# Binder recognition of leucyl/phenylalanyl-tRNA–protein transferase

The target, bacterial leucyl/phenylalanyl-tRNA–protein transferase: MVLWLRELHVSRSLARRIRAGPYTVTLDTAFGDVVRACAAPRAGRHGTWITPAMIEAYTRLAVLGHAHSIEVWVHGALAGGLYGVALGQMFFGESMFSRWRDGSKLALVFLVRQLERWGFELVDCQLATAHLSSLGAREIPRAEFLRHVERLVRQPAPPAPWVLDADLREPAGTM

The starting design, an 80-residue minibinder: MGFFDLFDEAERMFFNLAPEDQRRLRKLYEKARSLAQQLLKITDPADVTEIYVGGVTAMHKLLGKSEDAIARRNGLPPSN

The two are predicted to dock like this:
């Protein structure tokens, strides 16, 4: 499943939440905490598939400037987020978590808005959920996806560190 | 896609899968672990793109085969 950035859909209720909610959004501020929050056991699950070595590997990519995190903060606490790998003009979403209603959804909306300003075309979301579909994510053939990956990873990347533009809480249109 | 989110979902279903699908899921996990180990061993940052994209491509090929097998058993069209 991919989200074409031009196809991002923000409902009226979500737009109001974006303008009014008691939260802040940052990039690359707490990468390790985001990864650990994504790896934490969920309702009756063990985090056996995500190992310390995998966490260390993504942390190393963040040190090299290739992995990035998006943090949603409520009252100074990490309330939601996501992390992924960026190579050239391609962003691969790896995992997300939400401790506050819509926390991961807000993280994705702000990421998409910032990436669009940097000229990105799509984000790899992979996990099909109603939340991602409500934001405009859709499936494409796997061979087509891989052709986009090959093209996009060869394009110039935005410079690290990633910093969120201050004016992104305004909705982009009438959506 | 987060492959870690996919693995969490697959863990819940693993023991109810056909033996062929269990083997494919193990191979997918092994490729994800191998990618992580390769990333930890990088000494030249210029190698990151080739190693990461190679691992993602290999996992997508395995995932497409697993999805097609499940769709055929359930009477659904292939994902490709």
């Amino acid at each position: 499943m991919v989200l074409w950035l031009r196809e991002l859909h923000v409902s009226r209720s979500l737009a109001r939440r974006i303008r009014a909610g008691p939260y802040t959004v940052t990039l690359d501020t707490a990468f390790g905490d985001v990864v650990r929050a994504c790896a934490a056991p969920r309702a009756g699950r063990h985090g056996t598939w995500i190992t310390p070595a995998m966490i260390e590997a993504y942390t190393r990519l963040a040190v090299l400037g290739h992995a990035h995190s998006i943090e949603v903060w409520v009252h100074g606490a990490l309330a939601g987020g996501l992390y992924g790998v960026a190579l050239g003009q391609m962003f691969f979403g790896e995992s997300m978590f939400s401790r506050w209603r819509d926390g991961s959804k807000l993280a994705l909306v702000f990421l998409v808005r910032q990436l669009e300003r940097w000229g990105f075309e799509l984000v790899d979301c992979q996990l099909a959920t109603a939340h991602l579909s409500s934001l405009g994510a859709r499936e494409i053939p796997r061979a087509e996806f891989l052709r986009h990956v090959e093209r996009l990873v060869r394009q110039p990347a935005p410079p690290a560190p990633w910093v969120l533009d201050a004016d992104l809480r305004e909705p982009a249109g009438t959506m | 896609m987060g492959f870690f989110d996919l693995f969490d979902e697959a863990e819940r279903m693993f023991f109810n899968l056909a033996p062929e699908d269990q083997r494919r899921l193990r191979k997918l996990y092994e490729k994800a672990r191998s990618l992580a180990q390769q990333l930890l061993k990088i000494t030249d940052p210029a190698d990151v793109t080739e190693i990461y994209v190679g691992g993602v491509t290999a996992m997508h090929k395995l995932l497409g085969k697993s999805e097609d097998a499940i769709a055929r058993r359930n009477g659904l069209p292939p994902s490709n």

The binder's first helix lay against target Arg42 and Trp49, and its second ran past target Met54, Ala57 and Leu61. Its third covered a hydrophobic target surface including Phe92, Phe145 and Leu146, bordered by Glu94 and Arg142. All structures and changes in binding were computed, not measured.

## 1. Leu39→Ile

Binder Leu39, in the second helix, rested against target Ala57 and Leu61. In this binder, Leu39→Ile was predicted to boost binding, and it was kept. Isoleucine retained both neighbours and added target Arg60, perhaps because its branching suited this pose.

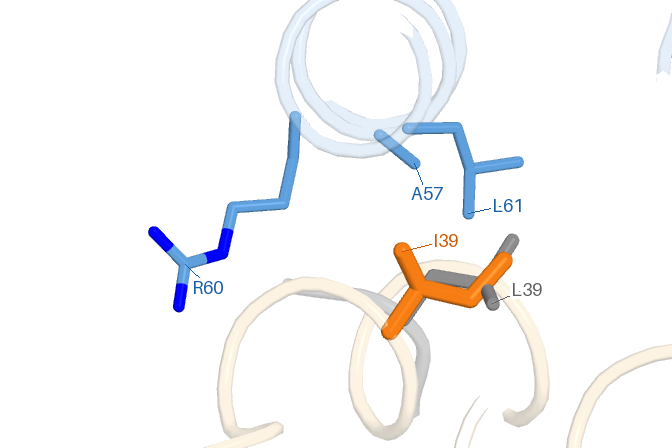
Leu39→Ile beside target Ala57, Arg60 and Leu61, with the old side chain gray, the new one orange and target residues blue. Dashes in these pictures mark polar contacts in a single prediction; the description keeps to bonds found in a majority of the models.

## 2. Arg33→His and His60→Tyr

Binder Arg33 grazed target Met54, while His60, in the third helix, hydrogen-bonded to target Arg142 and touched Phe145 and Leu146. The variant was expected to bind about as well as the best design so far and was set aside. His33 settled against target Met54. Tyr60 hydrogen-bonded to target Asp124 and Gln126 but left Leu146, so gains and losses may have cancelled.

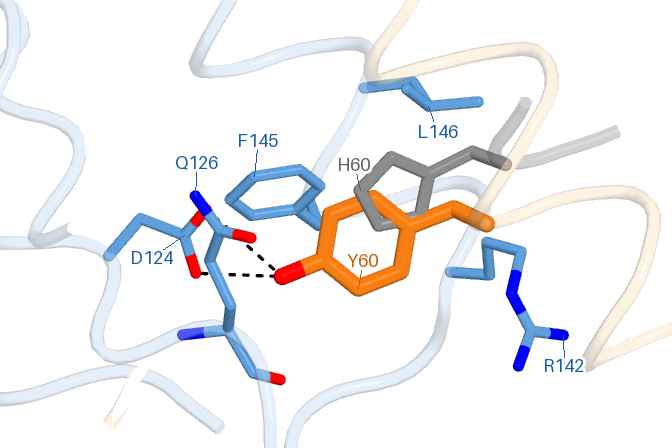
His60→Tyr among target Asp124, Gln126, Arg142, Phe145 and Leu146.

## 3. Phe15→Lys and His60→Asn

Binder Phe15, in the first helix, had no lasting target contact, whereas His60 engaged target Arg142, Phe145 and Leu146. The pair strengthened predicted binding and was carried forward. Asn60 preserved those contacts with a smaller polar group, and Lys15 stayed off the interface. Neither could be credited alone.

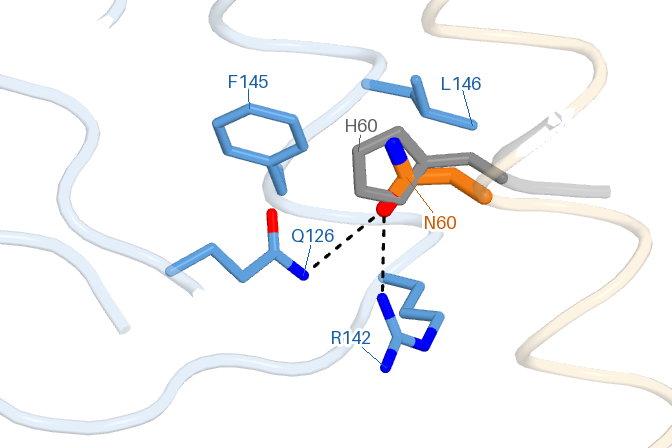
His60→Asn beside target Gln126, Arg142, Phe145 and Leu146.

## 4. Glu9→Asp and Leu63→Phe

Binder Glu9 leaned on target Leu127, and binder Leu63 on target Arg142. The computed binding outlook was negative, and both mutations were dropped. Asp9 traded its contact for a salt bridge to target Arg45, while Phe63 stayed against Arg142. The shorter acid or the bulkier ring may have fitted less well.

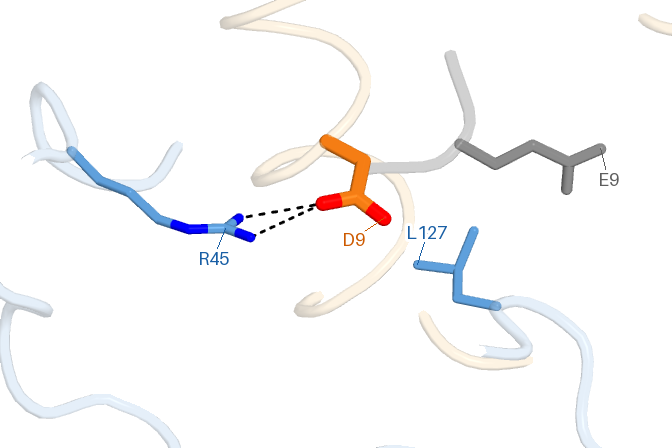
Glu9→Asp near target Arg45 and Leu127, with the old binder superimposed on the new pose.

## 5. Glu9→Asn, Asn60→Phe, Leu63→Ile and Asn80→Pro

Binder Glu9 touched target Leu127, binder Asn60 and Leu63 engaged target Arg142, and the terminal Asn80 was free. The set was predicted to be detrimental and was discarded. Asn9 lost contact, and Ile63 and Pro80 only brushed the target. Phe60 could not keep the hydrogen bond to Arg142, plausibly part of the cost.

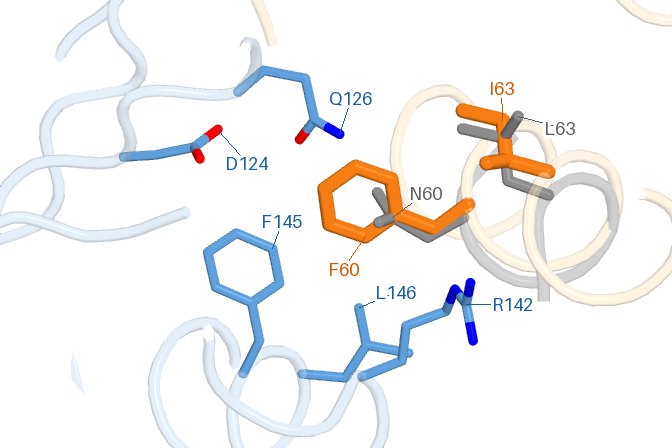
Asn60→Phe and Leu63→Ile near target Gln126, Arg142 and Phe145.

## 6. Arg24→Glu

Binder Arg24, in the second helix, had no regular target partner. Reversing its charge reduced predicted binding, so arginine stayed. Glu24 also lacked a partner. Binder Glu11 lost its hydrogen bond to target His46, but no local contact explained the result.

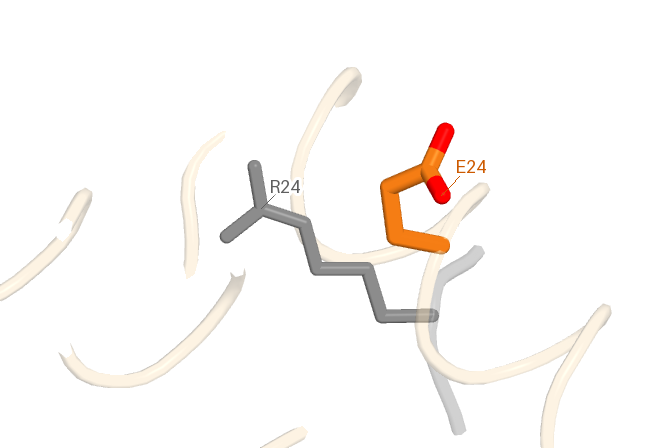
Arg24→Glu, with no target residue close enough to draw.

## 7. Ile42→Val

Binder Ile42, in the loop after the second helix, touched target Leu64 and hydrogen-bonded through its backbone to Arg60. The variant was expected to bind less avidly than the best design so far and was not kept. The smaller valine preserved both interactions, leaving the decline unexplained.

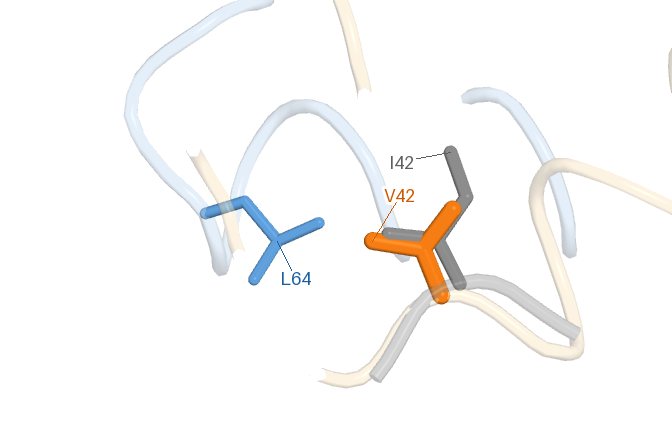
Ile42→Val beside target Leu64.

## 8. Ile42→Val and Ser79→Pro

Binder Ile42 engaged target Arg60 and Leu64, while Ser79, in the tail, was free. Together the mutations strengthened modelled binding, and both were kept. Val42 held its contacts, and Pro79 skimmed target Pro141. Since valine alone had fared worse, proline evidently made the difference, perhaps by stiffening the tail.

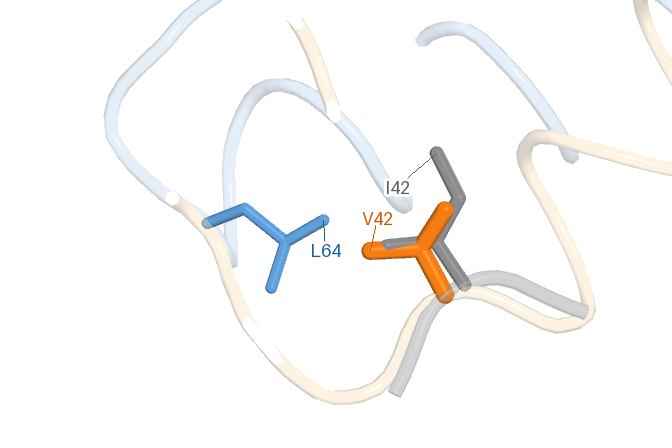
Ile42→Val against target Leu64.

## 9. Glu11→Asp and Pro45→Leu

Binder Glu11 formed a salt bridge with target Arg45 and a hydrogen bond with His46. Binder Pro45, at the start of the third helix, met target Leu64 and His66. The predicted outlook was strongly negative, and the pair was rejected. Asp11 exchanged its polar partners for target Trp49. Leu45 kept its neighbours but lost a backbone hydrogen bond to His66, possibly because proline had shaped that turn.

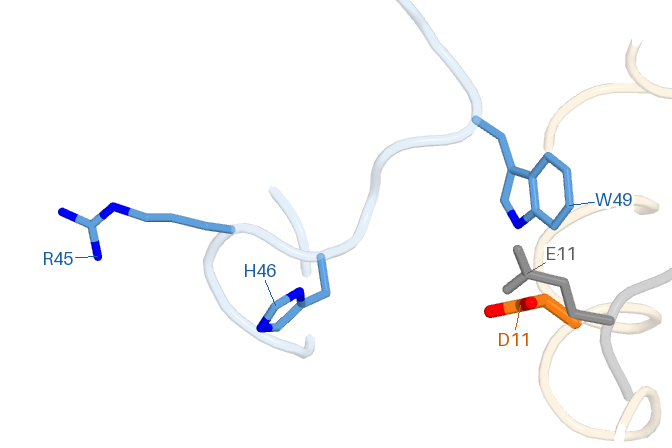
Glu11→Asp near target Arg45, His46 and Trp49.

## 10. Phe4→Met and Glu11→Asp

Binder Phe4 nestled among target Ala39, Arg42, Thr51 and Met54, while Glu11 held target Arg45 and His46. The pair was predicted to be neutral and was not adopted. Met4 kept only Ala39 and Arg42, and Asp11 grazed target Gly47. Unless methionine compensated, shortening Glu11 probably did not alone explain the previous candidate's large decline.

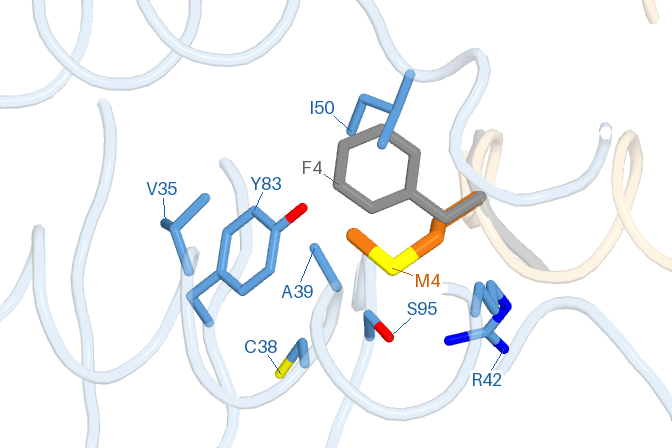
Phe4→Met near target Ala39, Arg42, Ile50 and Tyr83.

## 11. Gly2→Ser, Glu11→Asp, Gly64→Ala and Glu67→Asp

The backbone of binder Gly2 hydrogen-bonded to target Glu94, and Glu11 engaged target Arg45 and His46. Binder Gly64 brushed target Arg142, the salt-bridge partner of Glu67. These mutations sharply reduced predicted binding and were dropped. Ser2 still bonded to Glu94, Asp67 kept the bridge, and Asp11 moved to target Trp49. Replacing glycines may have strained the backbone, but no cause was isolated.

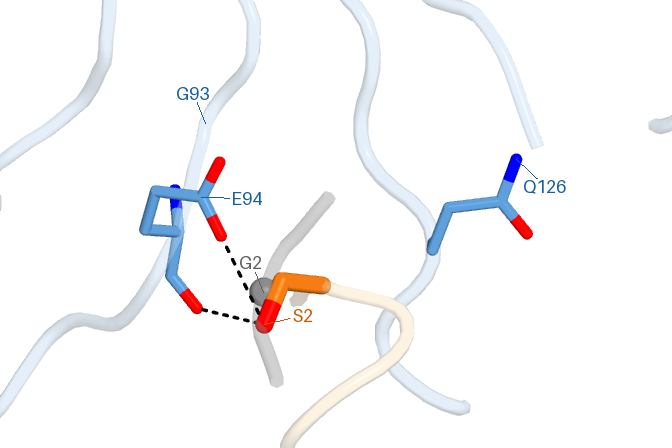
Gly2→Ser beside target Gly93, Glu94 and Gln126.

## 12. Thr57→Lys

Binder Thr57, in the third helix, sat against target Leu146. The variant was expected to bind less avidly, so threonine remained. Lysine left Leu146 for a salt bridge with target Glu150, which apparently did not repay the lost nonpolar contact.

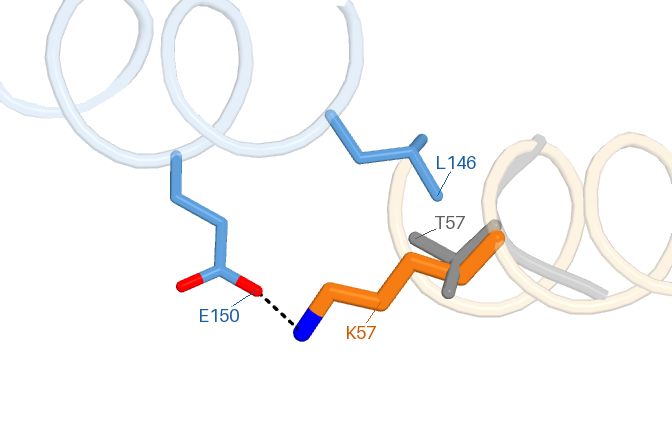
Thr57→Lys near target Leu146 and Glu150.

## 13. Phe7→Leu

Binder Phe7, in the first helix, touched target His46 and Ile50. The mutation weakened modelled binding and was discarded. Leucine reached the same residues, though perhaps less snugly than the broad aromatic ring.

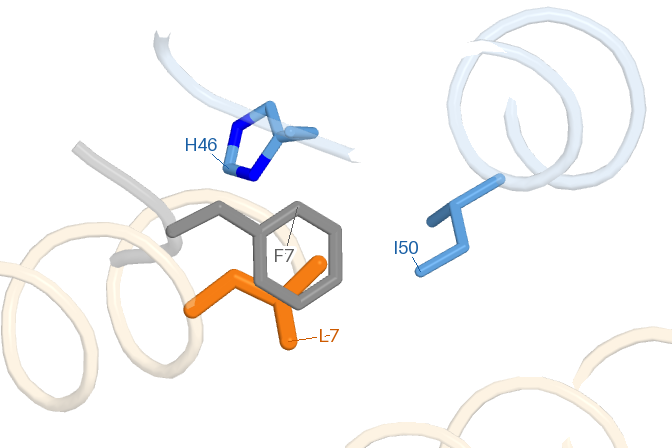
Phe7→Leu beside target His46 and Ile50.

## 14. Ser66→Ala

Binder Ser66, in the third helix, made no persistent target contact. The computed outlook was positive, and alanine was kept. It made no contact either, but the pose shifted, and binder Asp8 and Leu40 gained hydrogen bonds to target Thr48 and Arg60, respectively. Alanine's preference for helices may have helped indirectly.

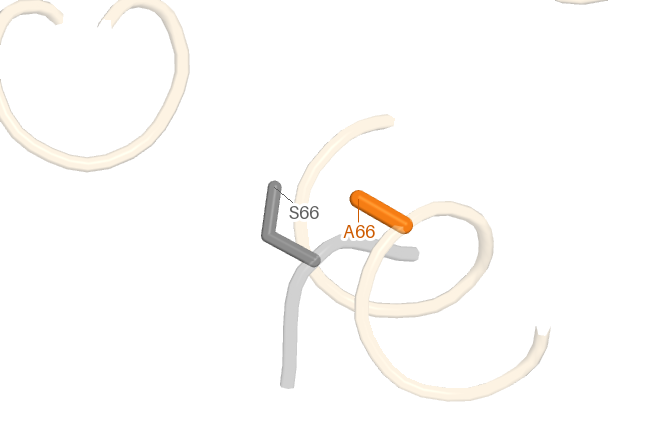
Ser66→Ala, with no target residue near enough to show.

## 15. Phe7→His and Leu40→Gln

In the shifted pose, binder Phe7 had no stable partner. Binder Leu40 covered target Ala53 and Met54, its backbone bonded to Arg60. The pair was predicted to be highly detrimental and was rejected. His7 remained unengaged, and Gln40 touched only target Ala57, suggesting that a polar amide ill suited leucine's hydrophobic patch.

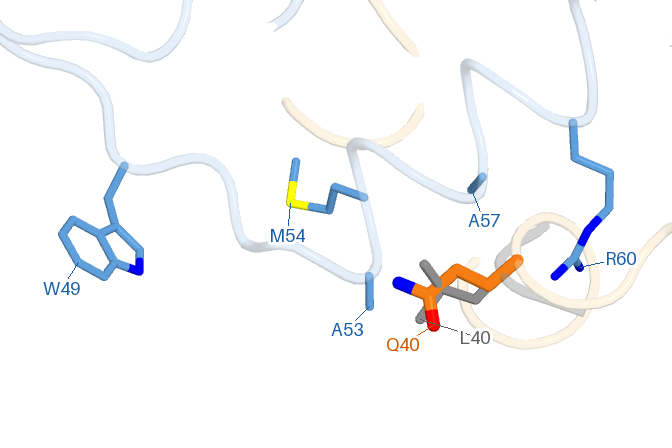
Leu40→Gln among target Trp49, Ala53, Met54, Ala57 and Arg60.

## 16. Met13→Val, Ile39→Leu, Lys65→Gln and Arg72→Ile

Binder Ile39 by then only grazed target Ala57 and Arg60, and the other three residues lacked lasting contacts. The combination was predicted to boost binding and was kept. Of the new residues, only the restored Leu39 met the target, at Leu61. Leucine may have suited the shifted pose, although its effect was not isolated.

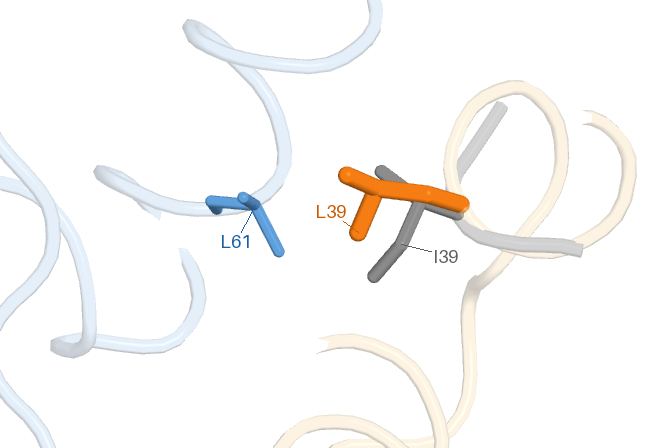
Ile39→Leu beside target Leu61.

## What the target wanted

Candidate 16 was the best overall: MGFFDLFDEAERVFKNLAPEDQRRLRKLYEKARSLAQQLLKVTDPADVTEIYVGGVTAMNKLLGQAEDAIAIRNGLPPPN

It carried Met13→Val, Phe15→Lys, Ile42→Val, His60→Asn, Lys65→Gln, Ser66→Ala, Arg72→Ile and Ser79→Pro. Its interface was confidently modelled, and its predicted binding was far better than the starting design's.

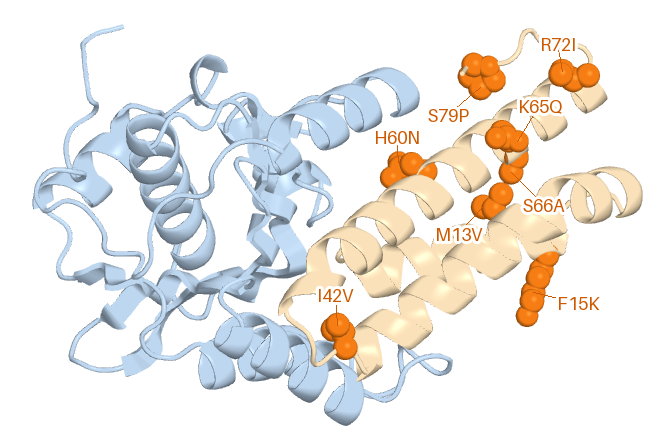
The final complex, with the target pale blue, the binder pale orange and side chains differing from the start as orange spheres.

The predictions favored a hydrophobic binder face: aromatic Phe4 and Phe7 against target Trp49, aliphatic Leu39 and Leu40 against target Leu61 and Met54, and Tyr52, Val53 and Val56 across target Phe92, Phe145 and Val153. Polar anchors completed it. The binder's N-terminal backbone bonded to target Glu94 and Gln126, acidic Asp5 and Glu67 paired with target Arg42 and Arg142, and a compact Asn60 hydrogen-bonded to Arg142.

The predictions disfavored lysine at binder position 57, leucine at 7, glutamate at 24, and valine at 42 without Pro79. Less certainly, because they came in combinations, Gln40, Leu45, Phe60 and replacements of Gly2, Leu63 or Gly64 also looked best avoided.